# Tuning a minibinder against a Ty1/copia-type protein

Our target is a reverse transcriptase Ty1/copia-type domain-containing protein from Liliopsida.

Target sequence: MADAFKMSDLGLLRYYLDIEVRQSMRGTSISQGAYVAKILERSGMVGCNPYQVLMATRLKLSKMSTEPLVDATAYRSIVGSLRYLVNTRLDLTFAVGYVSRFLEEPRKDHLAVVKQILRYVAGTKSWGLMYERKKKKQV

Starting minibinder: NITRRMERMIREGLLRKAKELGMIVQSAEVRRLSSNTFRIRMLFYMLPKYARSARREIKAEAAEMVQYVLDNQ

The two are predicted to dock like this:
Amino acid sequence: MADAFKMSDLGLLRYYLDIEVRQSMRGTSISQGAYVAKILERSGMVGCNPYQVLMATRLKLSKMSTEPLVDATAYRSIVGSLRYLVNTRLDLTFAVGYVSRFLEEPRKDHLAVVKQILRYVAGTKSWGLMYERKKKKQV
Amino acid sequence: NITRRMERMIREGLLRKAKELGMIVQSAEVRRLSSNTFRIRMLFYMLPKYARSARREIKAEAAEMVQYVLDNQ
């Protein structure tokens, strides 16, 4: 507690890393299954039906949406968590970037797409980075 | 206990890398979950502008360390 204030005076912030590292024949993979579970819990989506499509082709979002406003703080929190996940889930880059356009005044239709991204992530919790086995000569 | 030795080796390797990166590690935890899977949890302090790259480097080191300990058990 006191150390957190002291670190902040030095311009340091506290960060968290929570990963699962799994070896296979191809190499070693890194995923964030526990972090995904935390995101789903915070967004009220525990036990949601997974969705196999990252982003529906028929949804076109606009800042000019006439749908009701949603809780902007909650929207920003969820999208921020997804932006962190992109570092391990590069497949999410476009989708998360897209919903990040609406952080100022998020609407119900914007949140619906965020929830669809969450359902896709729920079905792909074990996905992540692959570090292919290094074929290193004798050292 | 071989598992505890592997966990220690991974943790120490990650702490050495963290020091190289200028991370101030508050805690580091390595737990073997199965024959081929480890969970790694770290809390650290870092300048915001370097945090993303530091995480990337630690992930790469974690992959290397896990591969190493399992290949050399």

Every structure and binding effect we discuss is computed rather than measured.

## Trial 1: R4E, P48E, R52K

We begin with R4E, P48E and R52K, and the variant is predicted to bind much worse than the parent sequence, here our starting design. Before the change, binder P48 rests on target L13 from the start of the second helix, while binder R52 only grazes target N87 and binder R4 makes no lasting contact. Afterwards the binder cannot be placed reliably, so we cannot tell which mutation matters.

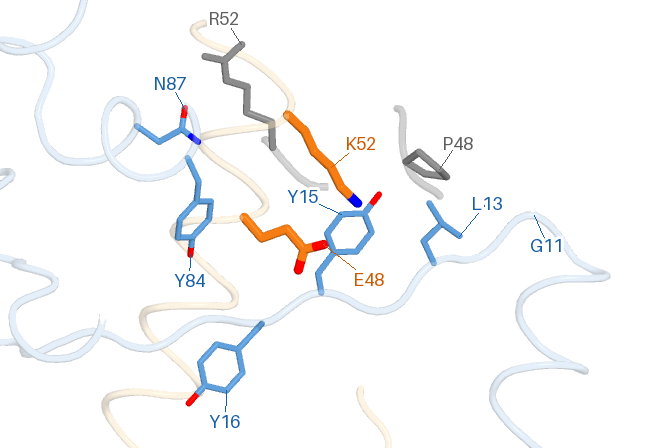
P48E and R52K, overlaid on the earlier pose near target G11, L13 and N87, with old side chains gray, new ones orange and target residues blue. The close-ups each come from a single predicted structure, whose polar contacts are dashed; the text goes by what most predictions agree on, which may be fewer bonds.

## Trial 2: I24N, T37V

With I24N and T37V, predicted binding is essentially unchanged. On the binder's first strand, N24 nearly loses the contact isoleucine had with target M7. On its second, V37 settles against target R22. The loss and gain may cancel, and we keep the parent sequence.

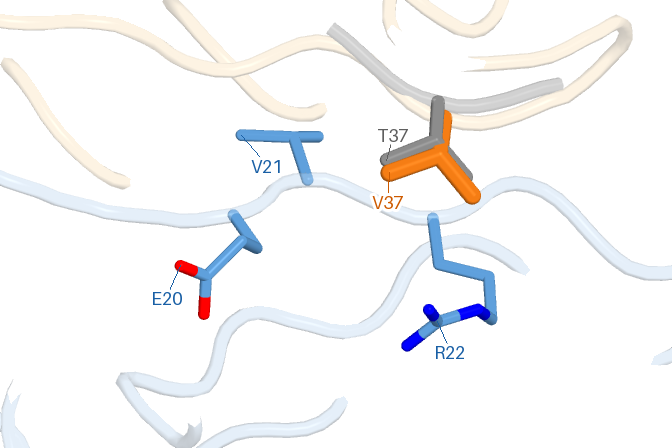
T37V beside target E20, V21 and R22.

## Trial 3: Y45E, D71E

Y45E and D71E together are expected to hurt. On the binder's second strand, E45 gains a salt bridge with target R14 but gives up tyrosine's contact with target L12. In its second helix, E71 keeps the salt bridge to target R133 but loses the hydrogen bond to target Q23. Either loss could matter, and neither mutation is kept.

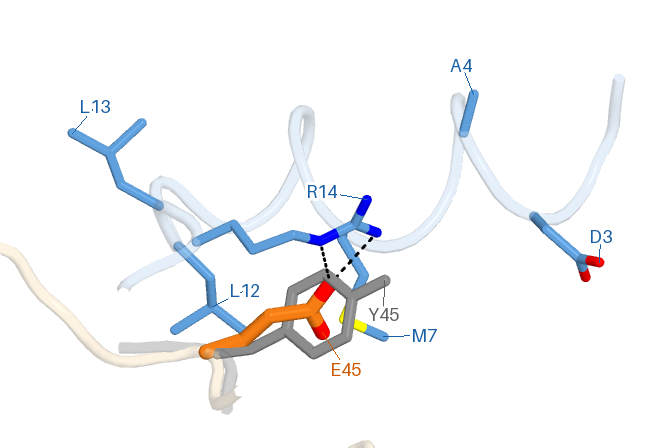
Y45E with target M7, L12 and R14.

## Trial 4: K59I

Next comes K59I alone, and the modelled interaction gets stronger. From the binder's second helix, lysine lay against target L17, I19 and I30 and hydrogen-bonded to target T88. Isoleucine keeps only the L17 and I30 contacts. So why the gain? Probably this oily patch suits a hydrocarbon better than a charged group, which is costly to pull out of water. This variant becomes the parent sequence.

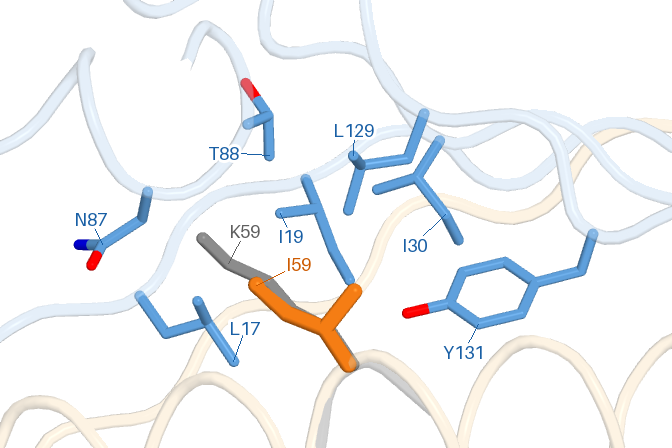
K59I among target L17, I19, I30 and T88.

## Trial 5: I24L, Y45K, P48L

Now take I24L, Y45K and P48L: predicted binding is far weaker. In the parent sequence, binder I24, Y45 and P48 together cover target A4, M7, L12, L13 and R14. The variant has no dependable placement. Its K45 might be repelled by target R14, but that is a guess, and we discard all three.

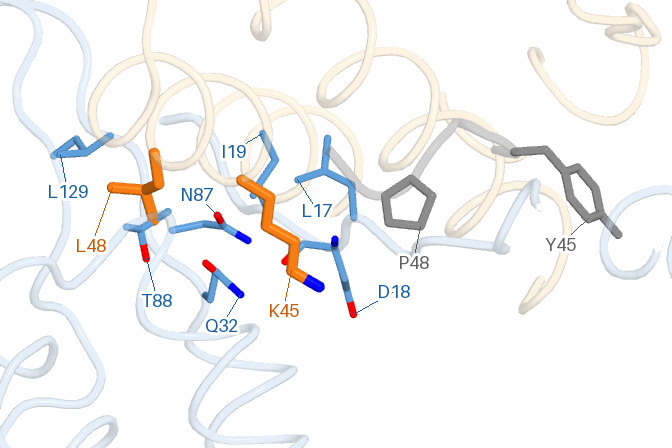
Y45K and P48L, overlaid on the earlier pose, with target L17, D18, I19 and N87.

## Trial 6: L43Q, R56E

L43Q with R56E is predicted to bind about as well as the parent sequence, which stays. On the binder's second strand, glutamine lies against target Y16 just as leucine did. Binder position 56, in the helix, only brushes the target with either charge, which may explain its tolerance.

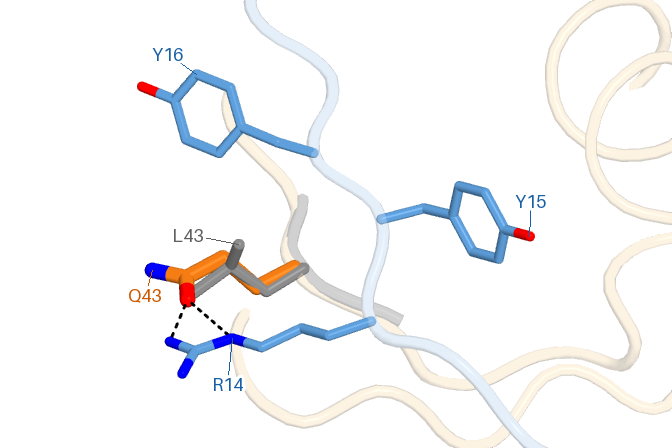
L43Q next to target R14, Y15 and Y16.

## Trial 7: F38R, L47M

After F38R and L47M, the modelled interaction gets much weaker. Binder F38 had paired its backbone with target V21, and binder L47 had leaned on target L12. No trustworthy complex emerges now. Arginine could make the same backbone bond, so the old contacts do not explain this, and we drop both mutations.

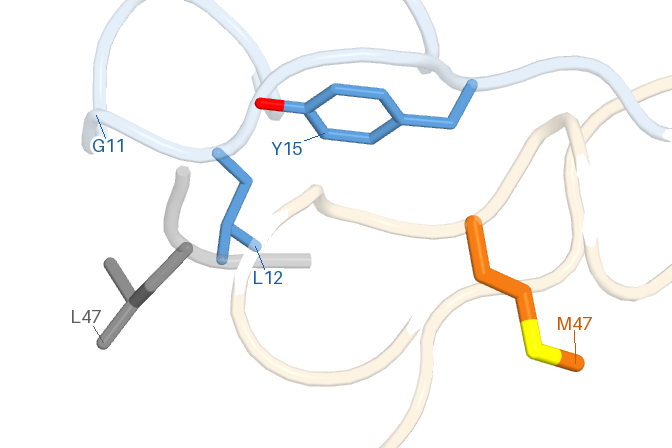
L47M, overlaid on the earlier pose, near target G11, L12 and Y15.

## Trial 8: Y45Q, M46V

Y45Q and M46V give a variant that is predicted to bind more tightly. Binder Q45 trades target A4 and L12 for L13, while staying on target M7 and R14. Binder V46 does what methionine did, bonding through its backbone to target L13 and touching target Y15. Valine favors strands, so it may steady this pairing, though the trial cannot separate the mutations. Both enter the parent sequence.

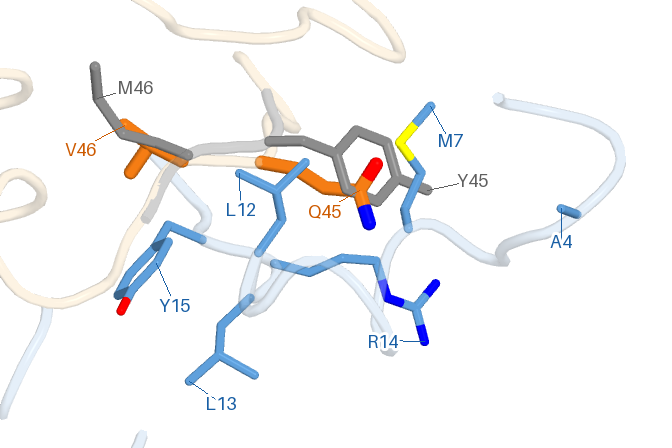
Y45Q and M46V facing target M7, L12, L13, R14 and Y15.

## Trial 9: N36Q, F38L, Y68T

The combination of N36Q, F38L and Y68T is expected to hurt badly. Binder N36, in a loop, had hydrogen-bonded to the backbone of target Q23, and binder F38 to that of target V21. Binder Y68 had no lasting contact. The variant's position is too uncertain to interpret, and we set it aside. As in trial 7, F38 is replaced, so its ring may support the binder's own fold.

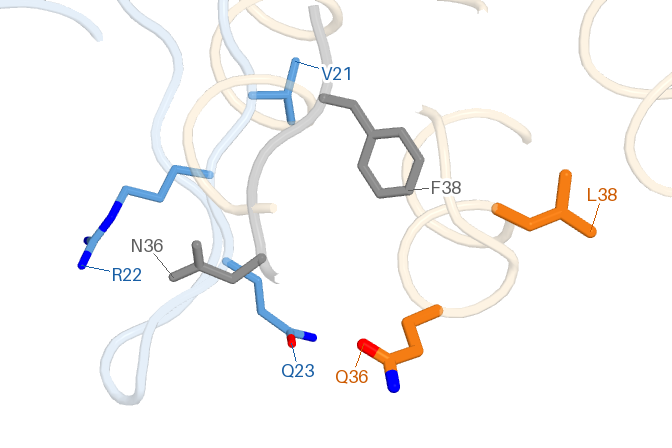
N36Q and F38L, overlaid on the earlier pose, along target V21, R22 and Q23.

## Trial 10: M9E, R41Q

M9E and R41Q leave predicted binding about where it was. Binder position 9 has no stable contact either way. On the binder's second strand, Q41 loses the salt bridge to target D18, but escapes the like charge of target K38 and hydrogen-bonds to target Y16. That looks like an even trade, and the parent sequence stands.

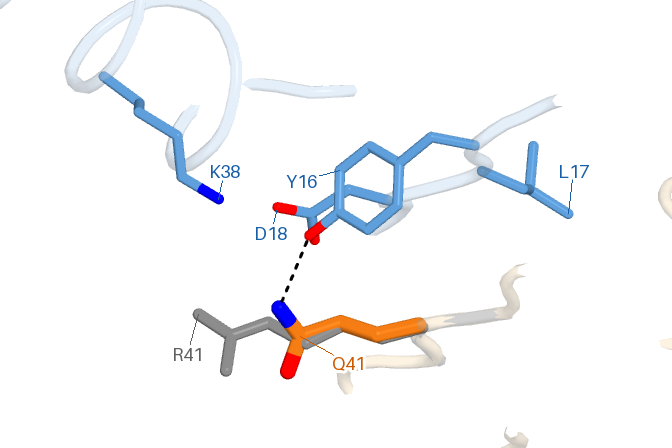
R41Q with target Y16, D18 and K38.

## Trial 11: Q45Y

Q45Y restores the original tyrosine, and the modelled interaction holds level. Binder Y45 regains target A4 and L12 and lets go of target L13. We keep glutamine, but we learn something: since reversing this mutation makes little difference, M46V probably supplied the gain in trial 8.

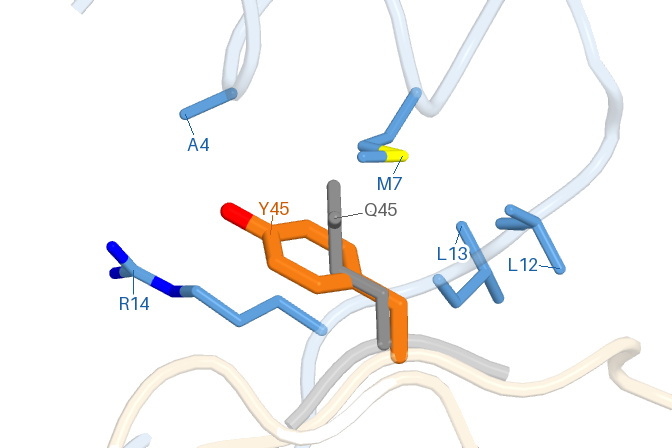
Q45Y against target A4, M7, L12, L13 and R14.

## Trial 12: A51D, E64D, V66I

A51D, E64D and V66I, all in the binder's second helix, are expected to make little difference. Binder D51 shifts from target Y15 to L13, binder D64 gains a salt bridge with target K134, and binder I66 stays on target V21. Meanwhile, binder R41 loses its salt bridge and binder D71 its hydrogen bond. These changes may balance, and none is carried forward.

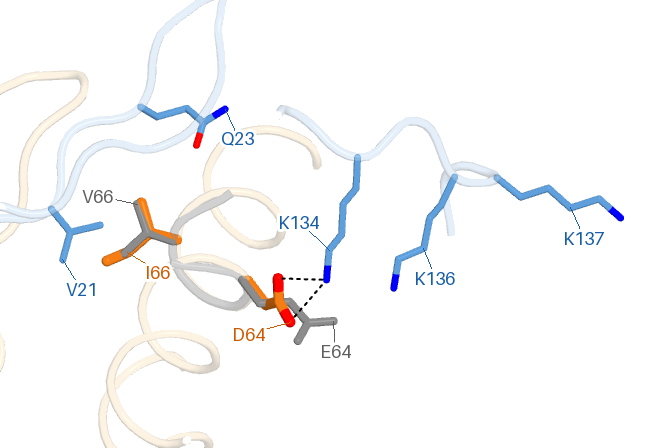
V66I and E64D near target V21, Q23, K134 and K137.

## Trial 13: Q45F, R56T, D71Y

For Q45F, R56T and D71Y, predicted binding hardly moves. Binder F45 covers target M7, L12 and R14, much as tyrosine did, and binder T56 remains peripheral. Binder Y71 loses aspartate's bonds to both target Q23 and R133, suggesting that they are dispensable here. We stay with the parent sequence.

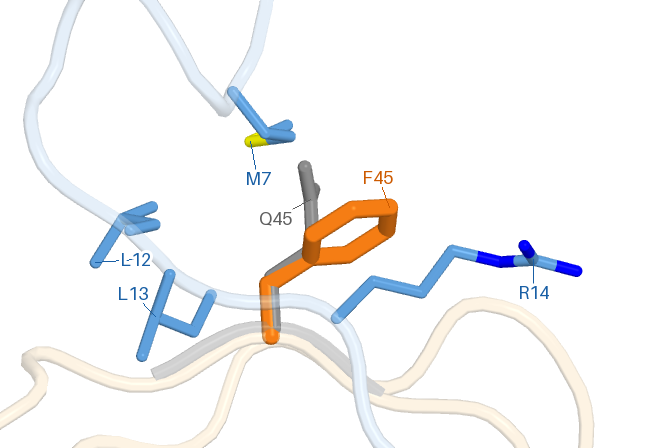
Q45F over target M7, L12, L13 and R14.

## Trial 14: I58Y, I59D, A62M

With I58Y, I59D and A62M in the second helix, the binder is predicted to bind far more weakly. Its Y58 and M62 reach target L17 and I19 respectively, but its D59 loses target L17, and its I40 loses target I19. A charge beside target I30 is a likely culprit, consistent with trial 4, although the bulkier neighbors could also crowd the interface. We keep none of them.

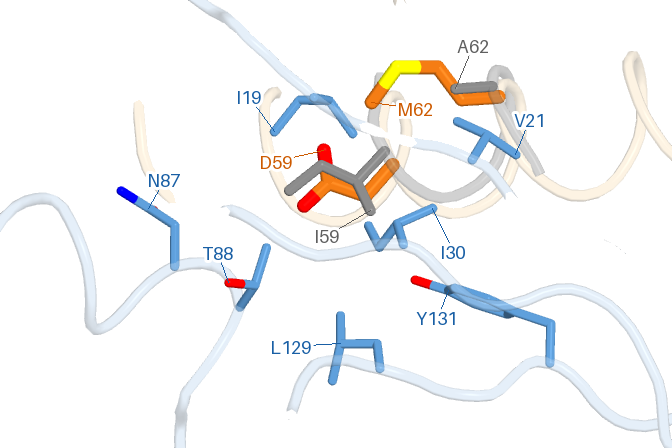
I59D and A62M among target I19, V21, I30 and T88.

## Trial 15: Q45E, P48E, R55I

Q45E, P48E and R55I are expected to help. Binder E45 lies against target L12 and R14. Binder E48 forms a backbone hydrogen bond with target G11, plausibly because glutamate has the backbone NH that proline lacks. Along the helix, binder I55 gives up arginine's contact with target Y84 and hydrogen bond to target N87, resting instead on target Y15 and N87.

All three enter the parent sequence and share the credit. Notice that E48 and E45 appeared in trials 1 and 3: their effects evidently depend on their company.

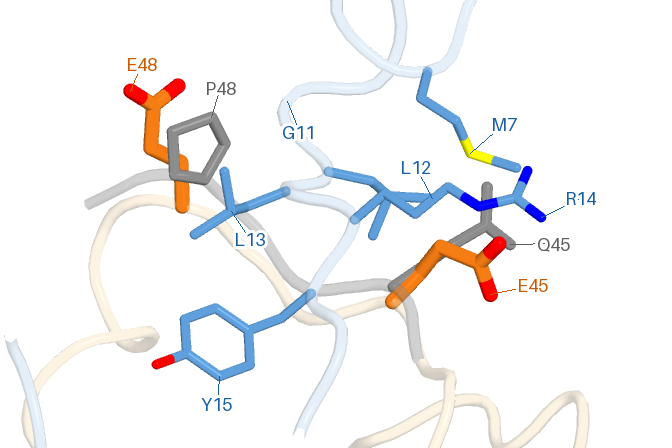
Q45E and P48E beside target G11, L12, L13 and R14.

## Trial 16: N36R, L47M, A63D

Under N36R, L47M and A63D, predicted binding is much weaker. Binder R36 keeps its backbone pairing with target Q23, but loses asparagine's additional hydrogen bond and approaches the positive target R133. Binder M47 nearly slips off target L12. Binder D63 hydrogen-bonds to target T28, but wedges a charge against target Y131, while binder Q67 loses its own bond to T28. Any of these could contribute, and the parent sequence stands.

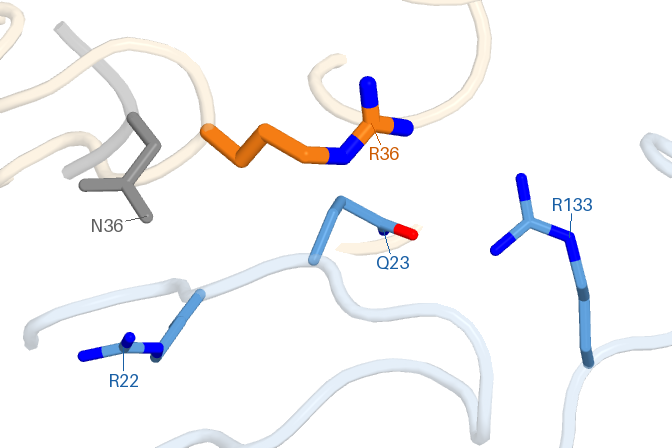
N36R near target R22, Q23 and R133.

## Trial 17: L47Y

L47Y on its own is predicted to bind much like the parent sequence. At the end of the binder's second strand, tyrosine covers target L12 as leucine does, so there seems to be room for a ring. We keep leucine.

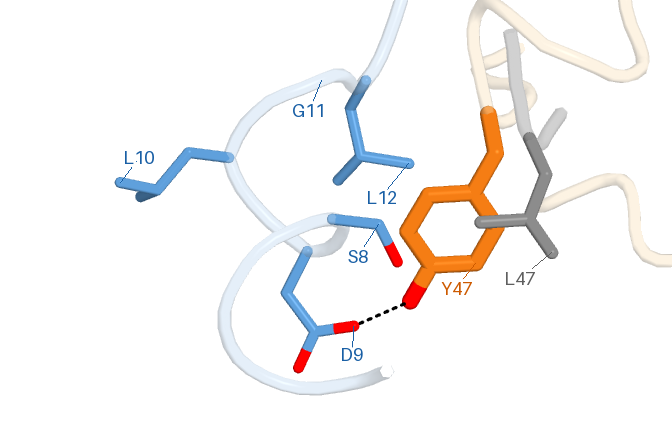
L47Y with target L10, G11 and L12.

## The resulting design

The best design comes from trial 15. It carries Y45E, M46V, P48E, R55I and K59I, and is predicted to bind far better than our starting design, with a confidently modelled interface.

Final sequence: NITRRMERMIREGLLRKAKELGMIVQSAEVRRLSSNTFRIRMLFEVLEKYARSAIREIIAEAAEMVQYVLDNQ

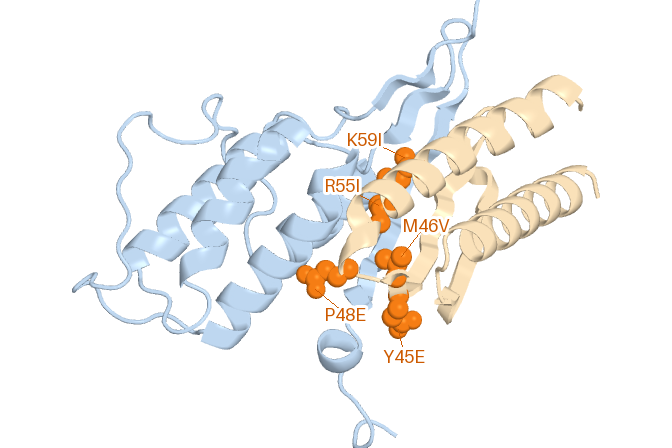
The whole final complex, with the target pale blue, the binder pale orange and side chains that differ from the start as orange spheres.

## What this target wants from a binder

Above all, the predictions favor a partner strand. Binder positions 36, 38, 40, 42, 44, 46 and 48 pair through their backbones with target Q23, V21, I19, L17, Y15, L13 and G11, respectively. Hydrophobic binder residues at 40, 42 and 44 add side-chain contact. Strand-forming valine appears to suit 46, leucine or tyrosine fits 47, and 45 accepts aromatic, amide or, in suitable company, acidic side chains.

They also favor a helix with a nonpolar face. Isoleucine at binder position 59, against target L17 and I30, has the clearest support. The best design adds binder I55 on target Y15, small alanines at 60 and 63 against target Y131, and V66 on target V21. The salt bridges from binder positions 41 and 71 seem optional.

Finally, the predictions argue against charge at binder position 59. They also suggest caution about replacing binder N36 or F38, or introducing K45, M47 or D63, although each of those changes was tested only alongside other mutations.